# Fitting a helical minibinder to a GyrI-like domain

A leucine on one of the target's helices sits in the middle of this binding site, with acidic residues on either side and arginines farther along the same helix. The target is a GyrI-like domain-containing protein from Enterobacterales, and the sequence may represent just one domain of it. The binder is a 68-residue, four-helix miniprotein. All structures and binding effects described here were inferred by computation, not observed in experiments.

Target sequence: MSIKFVSKASLPITGIRVTGPYAESIPLGFDALSRWVERHAIDAKDWVALYWDDPSQVAPQALRADVAVGFPAEAVLPEDSAVTMVKQTIPGGLFAVYHTKVTKDNFSQAWEDFYTALAGSEYHPVKGACFERYLDDGRSGTYEIEIYQSIAKND

Starting binder: SRSDYLKNFVYENAELARYVVEEDGLTKEELVARMMENAESYGRSREEAGLTREELREVFEALFDAIQ

Structure prediction before any mutation:
């Protein structure tokens, strides 16, 4: 297992805010996002799930996330009254990054391994972007992913 | 509570469910199957513990019923 500590440039995105337990809200959000991408013929890259709340700290019904794709900051969103899309930018900065392959059965374990490795490092999590980037669509039964957490160096 | 949880989830997500269902003309069974498969494949990383597969199915069935 290899975790890296890197500075990353900002990533402009557009996406859908979802609320509720991530097991229910994220799948619905990504399906809606996929429909939007197809309807508007978007050249979709950089598929991410951006997590704003920690399930150990926040009640399940209040959990917030964004499901999103890369979208140039200067580009104008297509008009679509059926779904609310939000443009934002994931700020650049220092991240812990874990590149791995997972199956549907071990996403949670990958996140646990990530935070265990981070806890043993010279860095600690800070408030900021925390996201999962999907490098493929998982049709093979596995996903290649990157896990990102905003960090700062320990004193 | 679970009852409050289900009500809030349906309220917050009916618009998105309608978008998905109406674009492809999905039946209830088709929506539930797609969501169950997606739930196994996406965004499970910071997931809270405790939902059985049957509980998850119940959520998506209720969501479909709410948009009819």
């Amino acid at each position: 297992m290899s975790i890296k500590f890197v500075s990353k440039a900002s990533l402009p995105i557009t996406g859908i805010r979802v609320t509720g337990p991530y097991a229910e809200s994220i799948p619905l959000g990504f399906d809606a996002l996929s429909r939007w991408v197809e309807r508007h013929a978007i050249d979709a890259k950089d598929w991410v799930a951006l997590y704003w709340d920690d399930p150990s700290q926040v009640a399940p019904q209040a959990l917030r996330a964004d499901v999103a794709v890369g979208f140039p900051a200067e580009a104008v969103l297509p008009e679509d009254s059926a779904v609310t899309m939000v443009k934002q930018t994931i700020p650049g900065g220092l991240f812990a990054v874990y590149h791995t392959k997972v199956t549907k059965d071990n996403f949670s374990q990958a996140w646990e391994d990530f935070y265990t490795a981070l806890a043993g490092s010279e860095y600690h999590p800070v408030k900021g972007a925390c996201f999962e980037r999907y490098l493929d669509d998982g049709r093979s039964g596995t996903y290649e992913i990157e896990i990102y957490q905003s960090i700062a160096k320990n004193d | 509570s679970r009852s409050d949880y289900l009500k809030n989830f349906v309220y917050e997500n009916a618009e998105l469910a309608r978008y998905v269902v109406e674009e492809d003309g999905l039946t209830k069974e088709e929506l539930v199957a797609r969501m169950m498969e997606n739930a196994e494949s996406y965004g499970r990383s910071r997931e809270e513990a405790g939902l059985t597969r049957e509980e998850l199915r119940e959520v998506f069935e209720a969501l479909f019923d709410a948009i009819q």

In the starting model, that leucine, Leu28, was surrounded by the binder's Asn13, Leu16, Met35 and Leu63. Binder helix 1 ran along the site from the target's Pro21 to its Arg39, while helix 2 lay over its Pro27 and Asp31. Each step made one binder mutation in the baseline, meaning the best design up to that point.

## Step 1: A17W

The A17W variant ranked lower than the starting design. Ala17, in binder helix 1, had only grazed the target's Leu28, and tryptophan packed against it properly, but the pose shifted. The binder's Asp4 reached the target's Gln61, and its Ser45 hydrogen-bonded to the target's Glu24. Meanwhile, binder Asn38 came off Pro27 and binder Phe60 came off Glu24. The indole probably needed more room than was available, improving one contact at the expense of others.

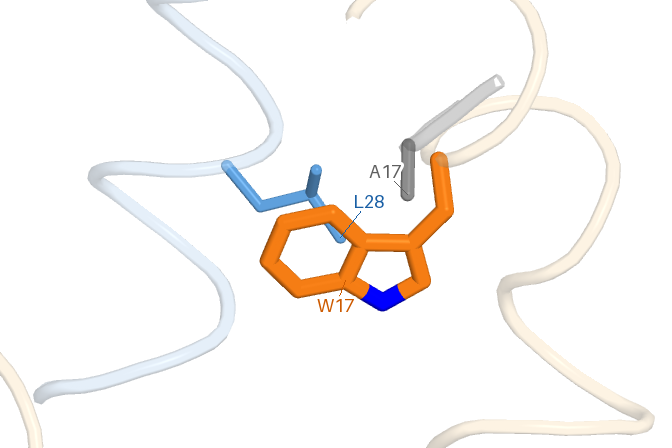
A17W beside the target's Leu28, with the old side chain in gray, the new one in orange and target residues in blue. Only one of the repeated predictions is pictured each time, with dashes for its possible hydrogen bonds; the text counts only contacts that most of the models share.

## Step 2: E23D

E23D was computed to be unfavorable. The binder's Glu23, in helix 1, had formed a salt bridge with the target's Arg39, and with aspartate the complex could no longer be modelled reliably. Aspartate keeps the charge but is one methylene shorter, so reach may matter here as well as charge.

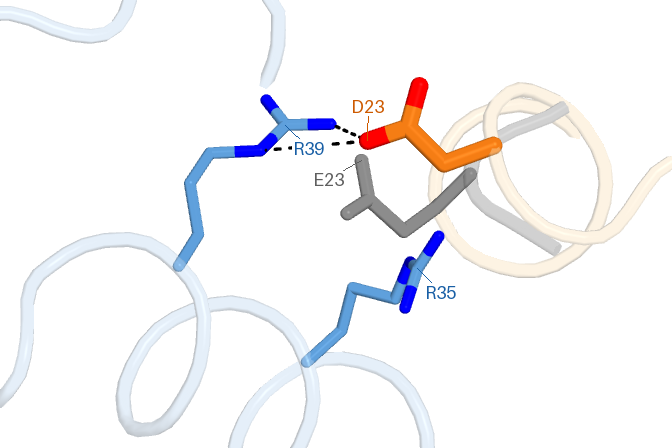
E23D with the target's Arg35 and Arg39.

## Step 3: E12L

With E12L, the design came out far behind in the prediction. Glu12 of binder helix 1 had made only glancing contact with the target's Thr19, yet the leucine variant had no dependable placement on the target. So faint a contact does not explain so large a loss.

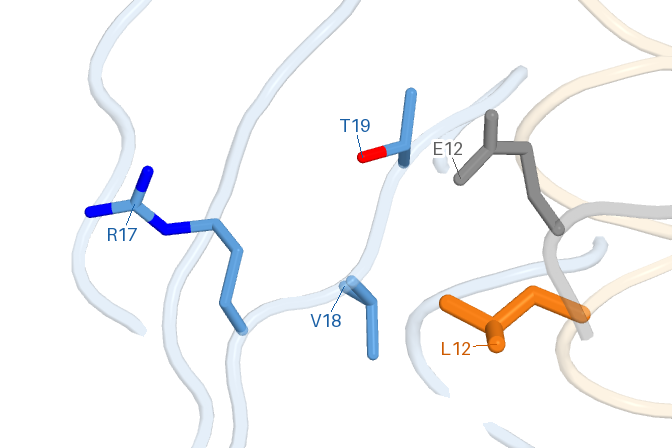
E12L laid onto the earlier design's pose, near the target's Arg17, Val18 and Thr19.

## Step 4: G43F

G43F ranked far lower. Gly43, in the loop after binder helix 2, had just brushed the target's Glu132, and phenylalanine left the binding mode uncertain. Glycine allows backbone angles that other residues adopt poorly, so the mutation may have strained the turn, or the ring may have lacked space.

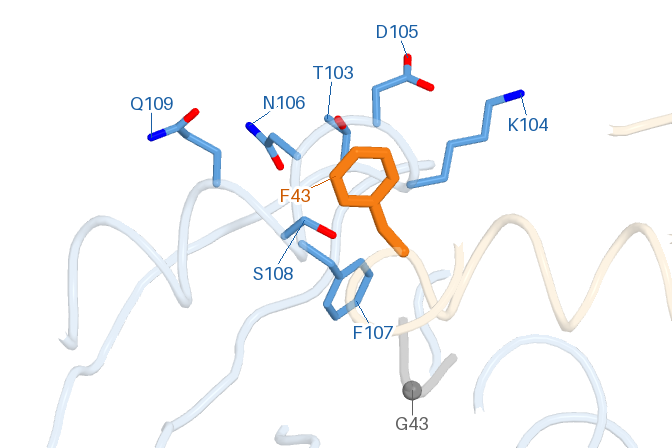
G43F laid onto the earlier design's pose, beside the target's segment from Thr103 to Gln109.

## Step 5: F9L

The computed effect of F9L was strongly unfavorable. Phe9, in binder helix 1, had rested on the target's Glu24 and Ser25, whereas the leucine variant gave no trustworthy arrangement. Both side chains are hydrophobic, which suggests that the breadth of the ring mattered. A flat aromatic face can cover the aliphatic parts of polar residues in a way that a smaller, branched group cannot.

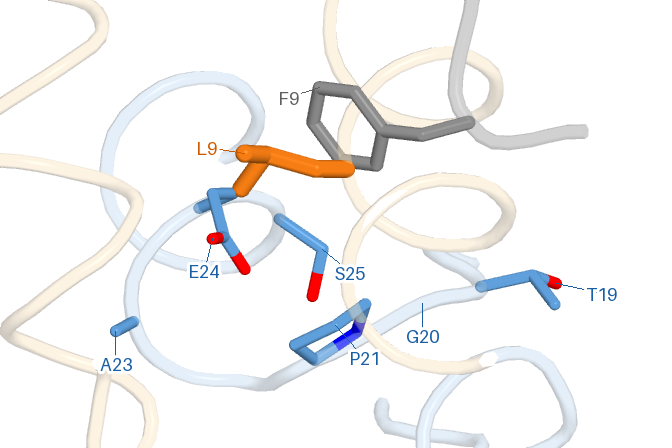
F9L laid onto the earlier design's pose, with target residues including Pro21, Glu24 and Ser25.

## Step 6: R46T

R46T ranked about level with the baseline. Neither arginine nor threonine at this position in binder helix 3 kept a consistent contact with the target, which fits the neutral result. A hydrogen bond appeared between the binder's Tyr42 and the target's Tyr51 without any clear benefit, and the mutation was not kept.

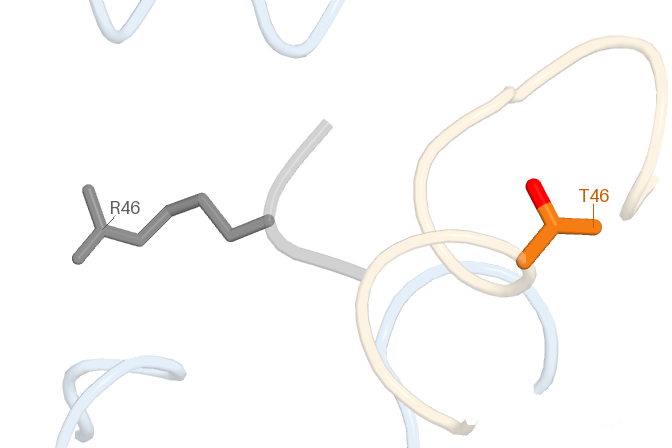
R46T with the old binder laid onto the new pose and no target residue near enough to be drawn.

## Step 7: E12P

E12P fell far behind the baseline in the prediction. In place of the binder glutamate's light touch on the target's Thr19, there was no credible model of the complex. Proline lacks the amide hydrogen needed within a helix and may have distorted helix 1. Leucine had also fared badly, however, so loss of the glutamate itself could be part of the cause.

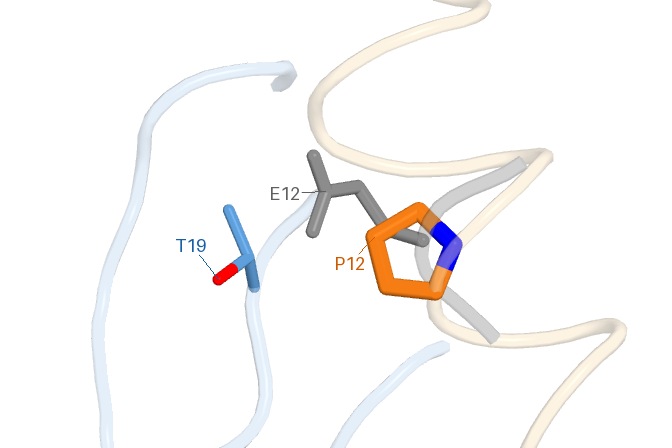
E12P next to the target's Thr19.

## Step 8: V20R

The V20R design ranked far lower. Val20, in binder helix 1, had fitted against the target's Asp31 and Ala32, and the arginine variant could not be positioned with confidence. Although Asp31 offers an opposite charge, a long cation probably crowded a space suited to valine, and it may have been repelled by the target's nearby Arg35.

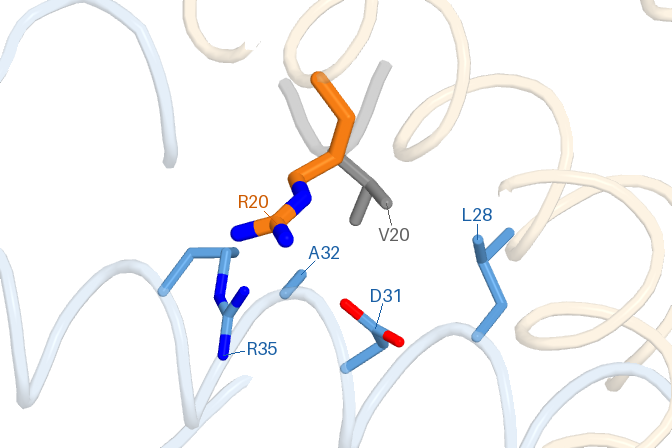
V20R laid onto the earlier design's pose, among the target's Leu28, Asp31, Ala32 and Arg35.

## Step 9: S41F

S41F came out roughly even in the prediction. Ser41, in binder helix 2, had skimmed the target's Lys104, Phe107 and Tyr143. Phenylalanine packed against these and Thr103, and the binder's Tyr42 also gained contact with Phe107. The extra packing brought no evident advantage, perhaps because it lay at the rim of the site, and serine stayed.

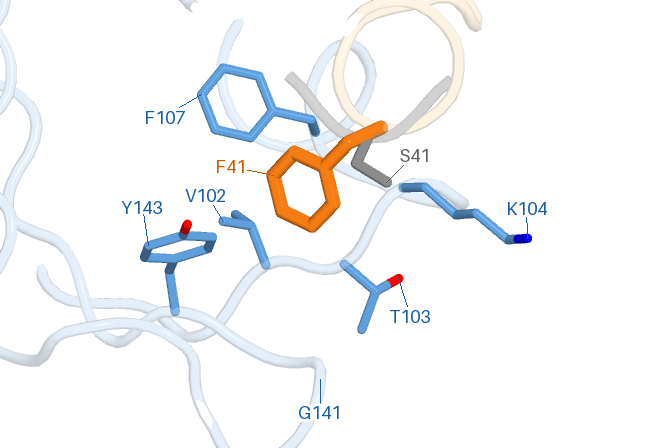
S41F with the old binder laid onto the new pose, near target residues including Thr103, Lys104, Phe107 and Tyr143.

## Step 10: R34F

R34F was unfavorable in the calculation. Arg34, in binder helix 2, had lain against the target's Asp31 and formed a salt bridge with it, while sitting close to the like charge of the target's Arg35. Phenylalanine removed both the attraction and the repulsion, and the pose became doubtful. The salt bridge was presumably worth more than the repulsion cost.

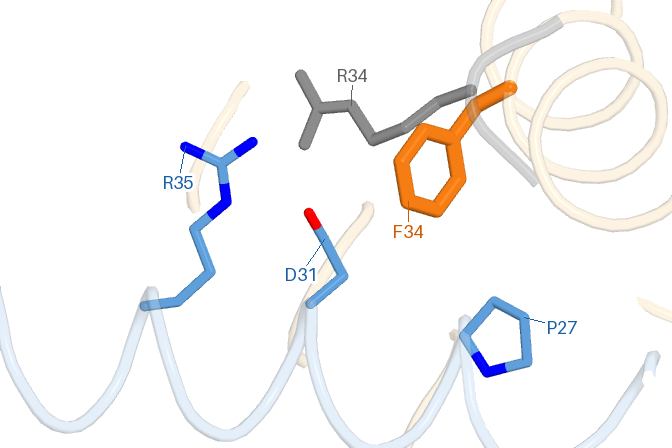
R34F with the target's Pro27, Asp31 and Arg35.

## Step 11: E12V

E12V ranked lower, though by less than the earlier mutations at this position. Again, the binder's marginal contact with the target's Thr19 gave way to an unresolved pose. Leucine, proline and valine all remove a charged side chain that suits a helix, so the glutamate may have contributed through solvation or the stability of helix 1. The contacts alone do not settle it.

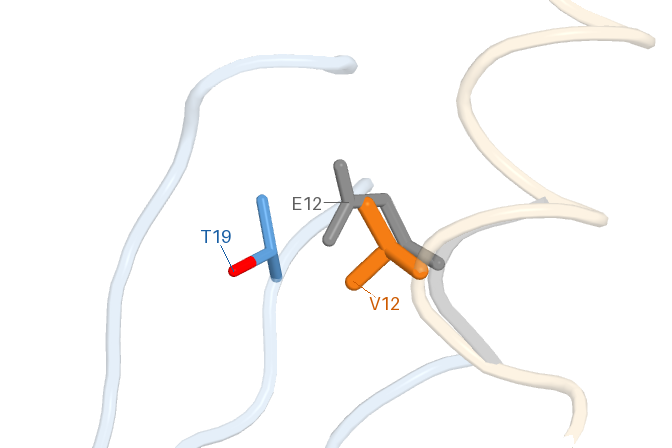
E12V next to the target's Thr19.

## Step 12: N38Y

N38Y came out ahead in the prediction and became the new baseline. Asn38, in binder helix 2, had packed on the target's Pro27. Tyrosine kept that contact and added a hydrogen bond to the target's Asp31. The pose shifted, bringing binder Met35 onto the target's Glu24 and breaking the hydrogen bond from binder Asn13 to the backbone of the target's Thr19. Tyrosine plausibly suits this spot because its ring can lie against proline while its hydroxyl reaches a carboxylate.

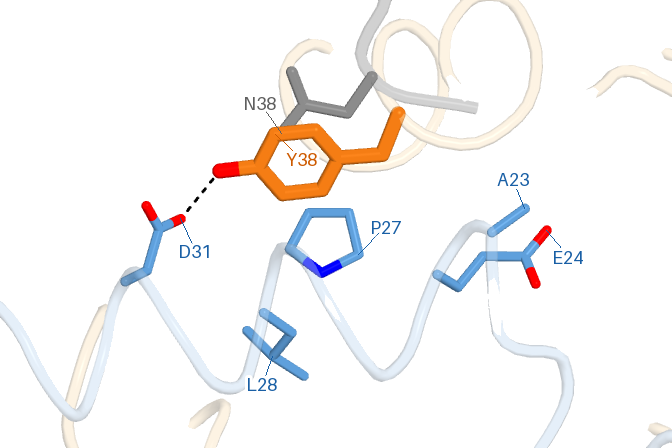
N38Y with the old binder laid onto the new pose, beside the target's Ala23, Glu24, Pro27, Leu28 and Asp31.

## Step 13: N13Q

Added to the Tyr38 baseline, N13Q was computed to be highly unfavorable. Asn13, in binder helix 1, had still been packing on the target's Leu28, and no reliable pose emerged with glutamine. The amide group is the same, so the extra methylene probably made the side chain too long for this close approach to the target.

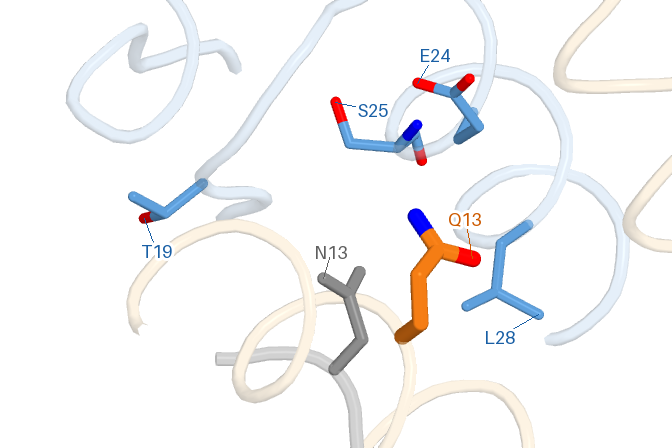
N13Q laid onto the earlier design's pose, with the target's Thr19, Glu24, Ser25 and Leu28.

## Step 14: L16Q

L16Q ranked far below the baseline. The binder's Leu16, in helix 1, had occupied a nonpolar patch made by the target's Ile16, Leu28 and Ala32. With glutamine, the docking became uncertain. Burying an amide there would likely strip away its water without supplying hydrogen-bond partners in return.

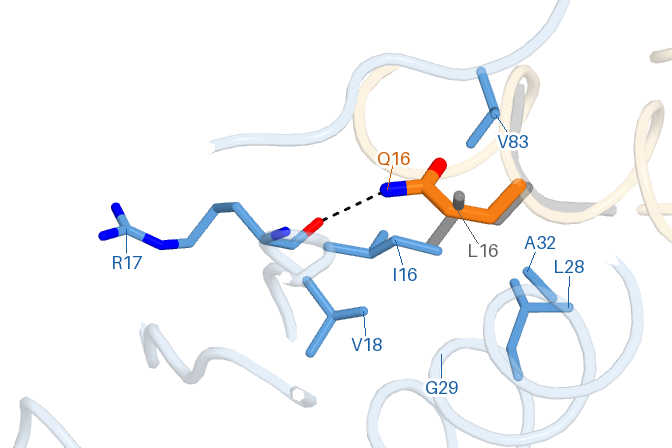
L16Q facing target residues including Ile16, Leu28, Ala32 and Val83.

## Step 15: Y42F

Y42F ranked higher and was carried forward alongside N38Y. In the baseline pose, Tyr42 of binder helix 2 had packed on the target's Ala23. Phenylalanine retained that contact and extended it to the target's Pro27 and Phe107. The binder's Asn13 also recovered its hydrogen bond to the Thr19 backbone, and its Tyr38 packed against Asp31. Removing the hydroxyl probably let the ring settle more closely among these nonpolar neighbors.

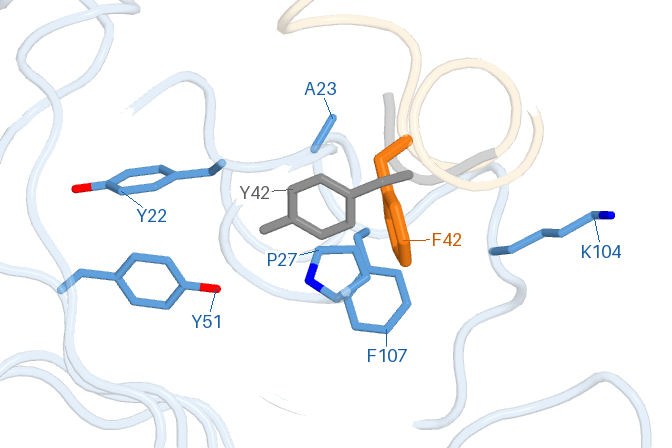
Y42F among target residues including Ala23, Pro27, Lys104 and Phe107.

## Step 16: L16V

L16V was computed to be favorable and joined the baseline. Where the binder's leucine had touched the target's Ile16, Leu28 and Ala32, valine packed only on Leu28, and binder Asn13 lost its own contact with that residue. In exchange, binder Tyr5 reached the target's Gln61, while binder Glu15 packed on the target's Val83 and hydrogen-bonded to the backbone of Thr84. Taken with the glutamine result, this suggests that the position needs to be nonpolar, and that a smaller side chain lets helix 1 seat better elsewhere.

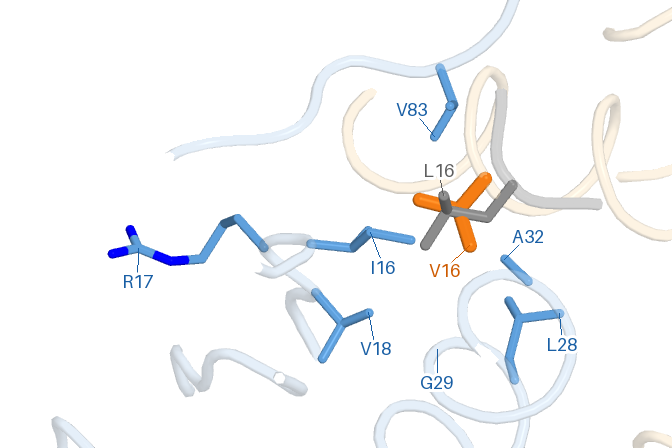
L16V facing target residues including Ile16, Leu28, Ala32 and Val83.

## The resulting design

The best design combined L16V+N38Y+Y42F. It ranked far higher than the start, and its interface was predicted with confidence.

Final binder: SRSDYLKNFVYENAEVARYVVEEDGLTKEELVARMMEYAESFGRSREEAGLTREELREVFEALFDAIQ

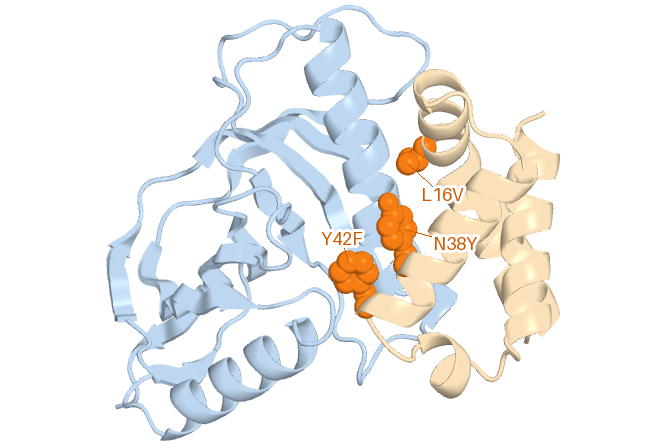
The whole final complex, with the target in pale blue, the binder in pale orange and side chains that differ from the start as orange spheres.

## What the predictions favor at this site

Over the target's Leu28 and Ala32, the predictions favor compact nonpolar side chains, as at binder Val16 and Val20. Aromatic rings suit the surface around the target's Ala23, Glu24 and Pro27: phenylalanine at binder positions 9 and 42, and tyrosine at 38, where a hydroxyl can reach Asp31. The binder's Tyr5, Tyr19 and Met35 also carried the modelled interface, though none was varied.

The polar contacts appear to need both the proper chemistry and the proper length. Binder Glu23 paired with the target's Arg39, binder Arg34 with its Asp31, and the untested binder Asp24 with its Arg35. Asparagine at binder position 13 reached the target's Thr19 backbone, and glutamate was preferred at position 12 for reasons that remain unclear.

The predictions argue against large side chains at binder positions 17, 20 and 43, a polar amide at 16, a longer residue at 13, a shorter acid at 23, and nonpolar replacements at 12 or 34. Added contact at the rim, as with phenylalanine at 41, did not in itself improve predicted binding.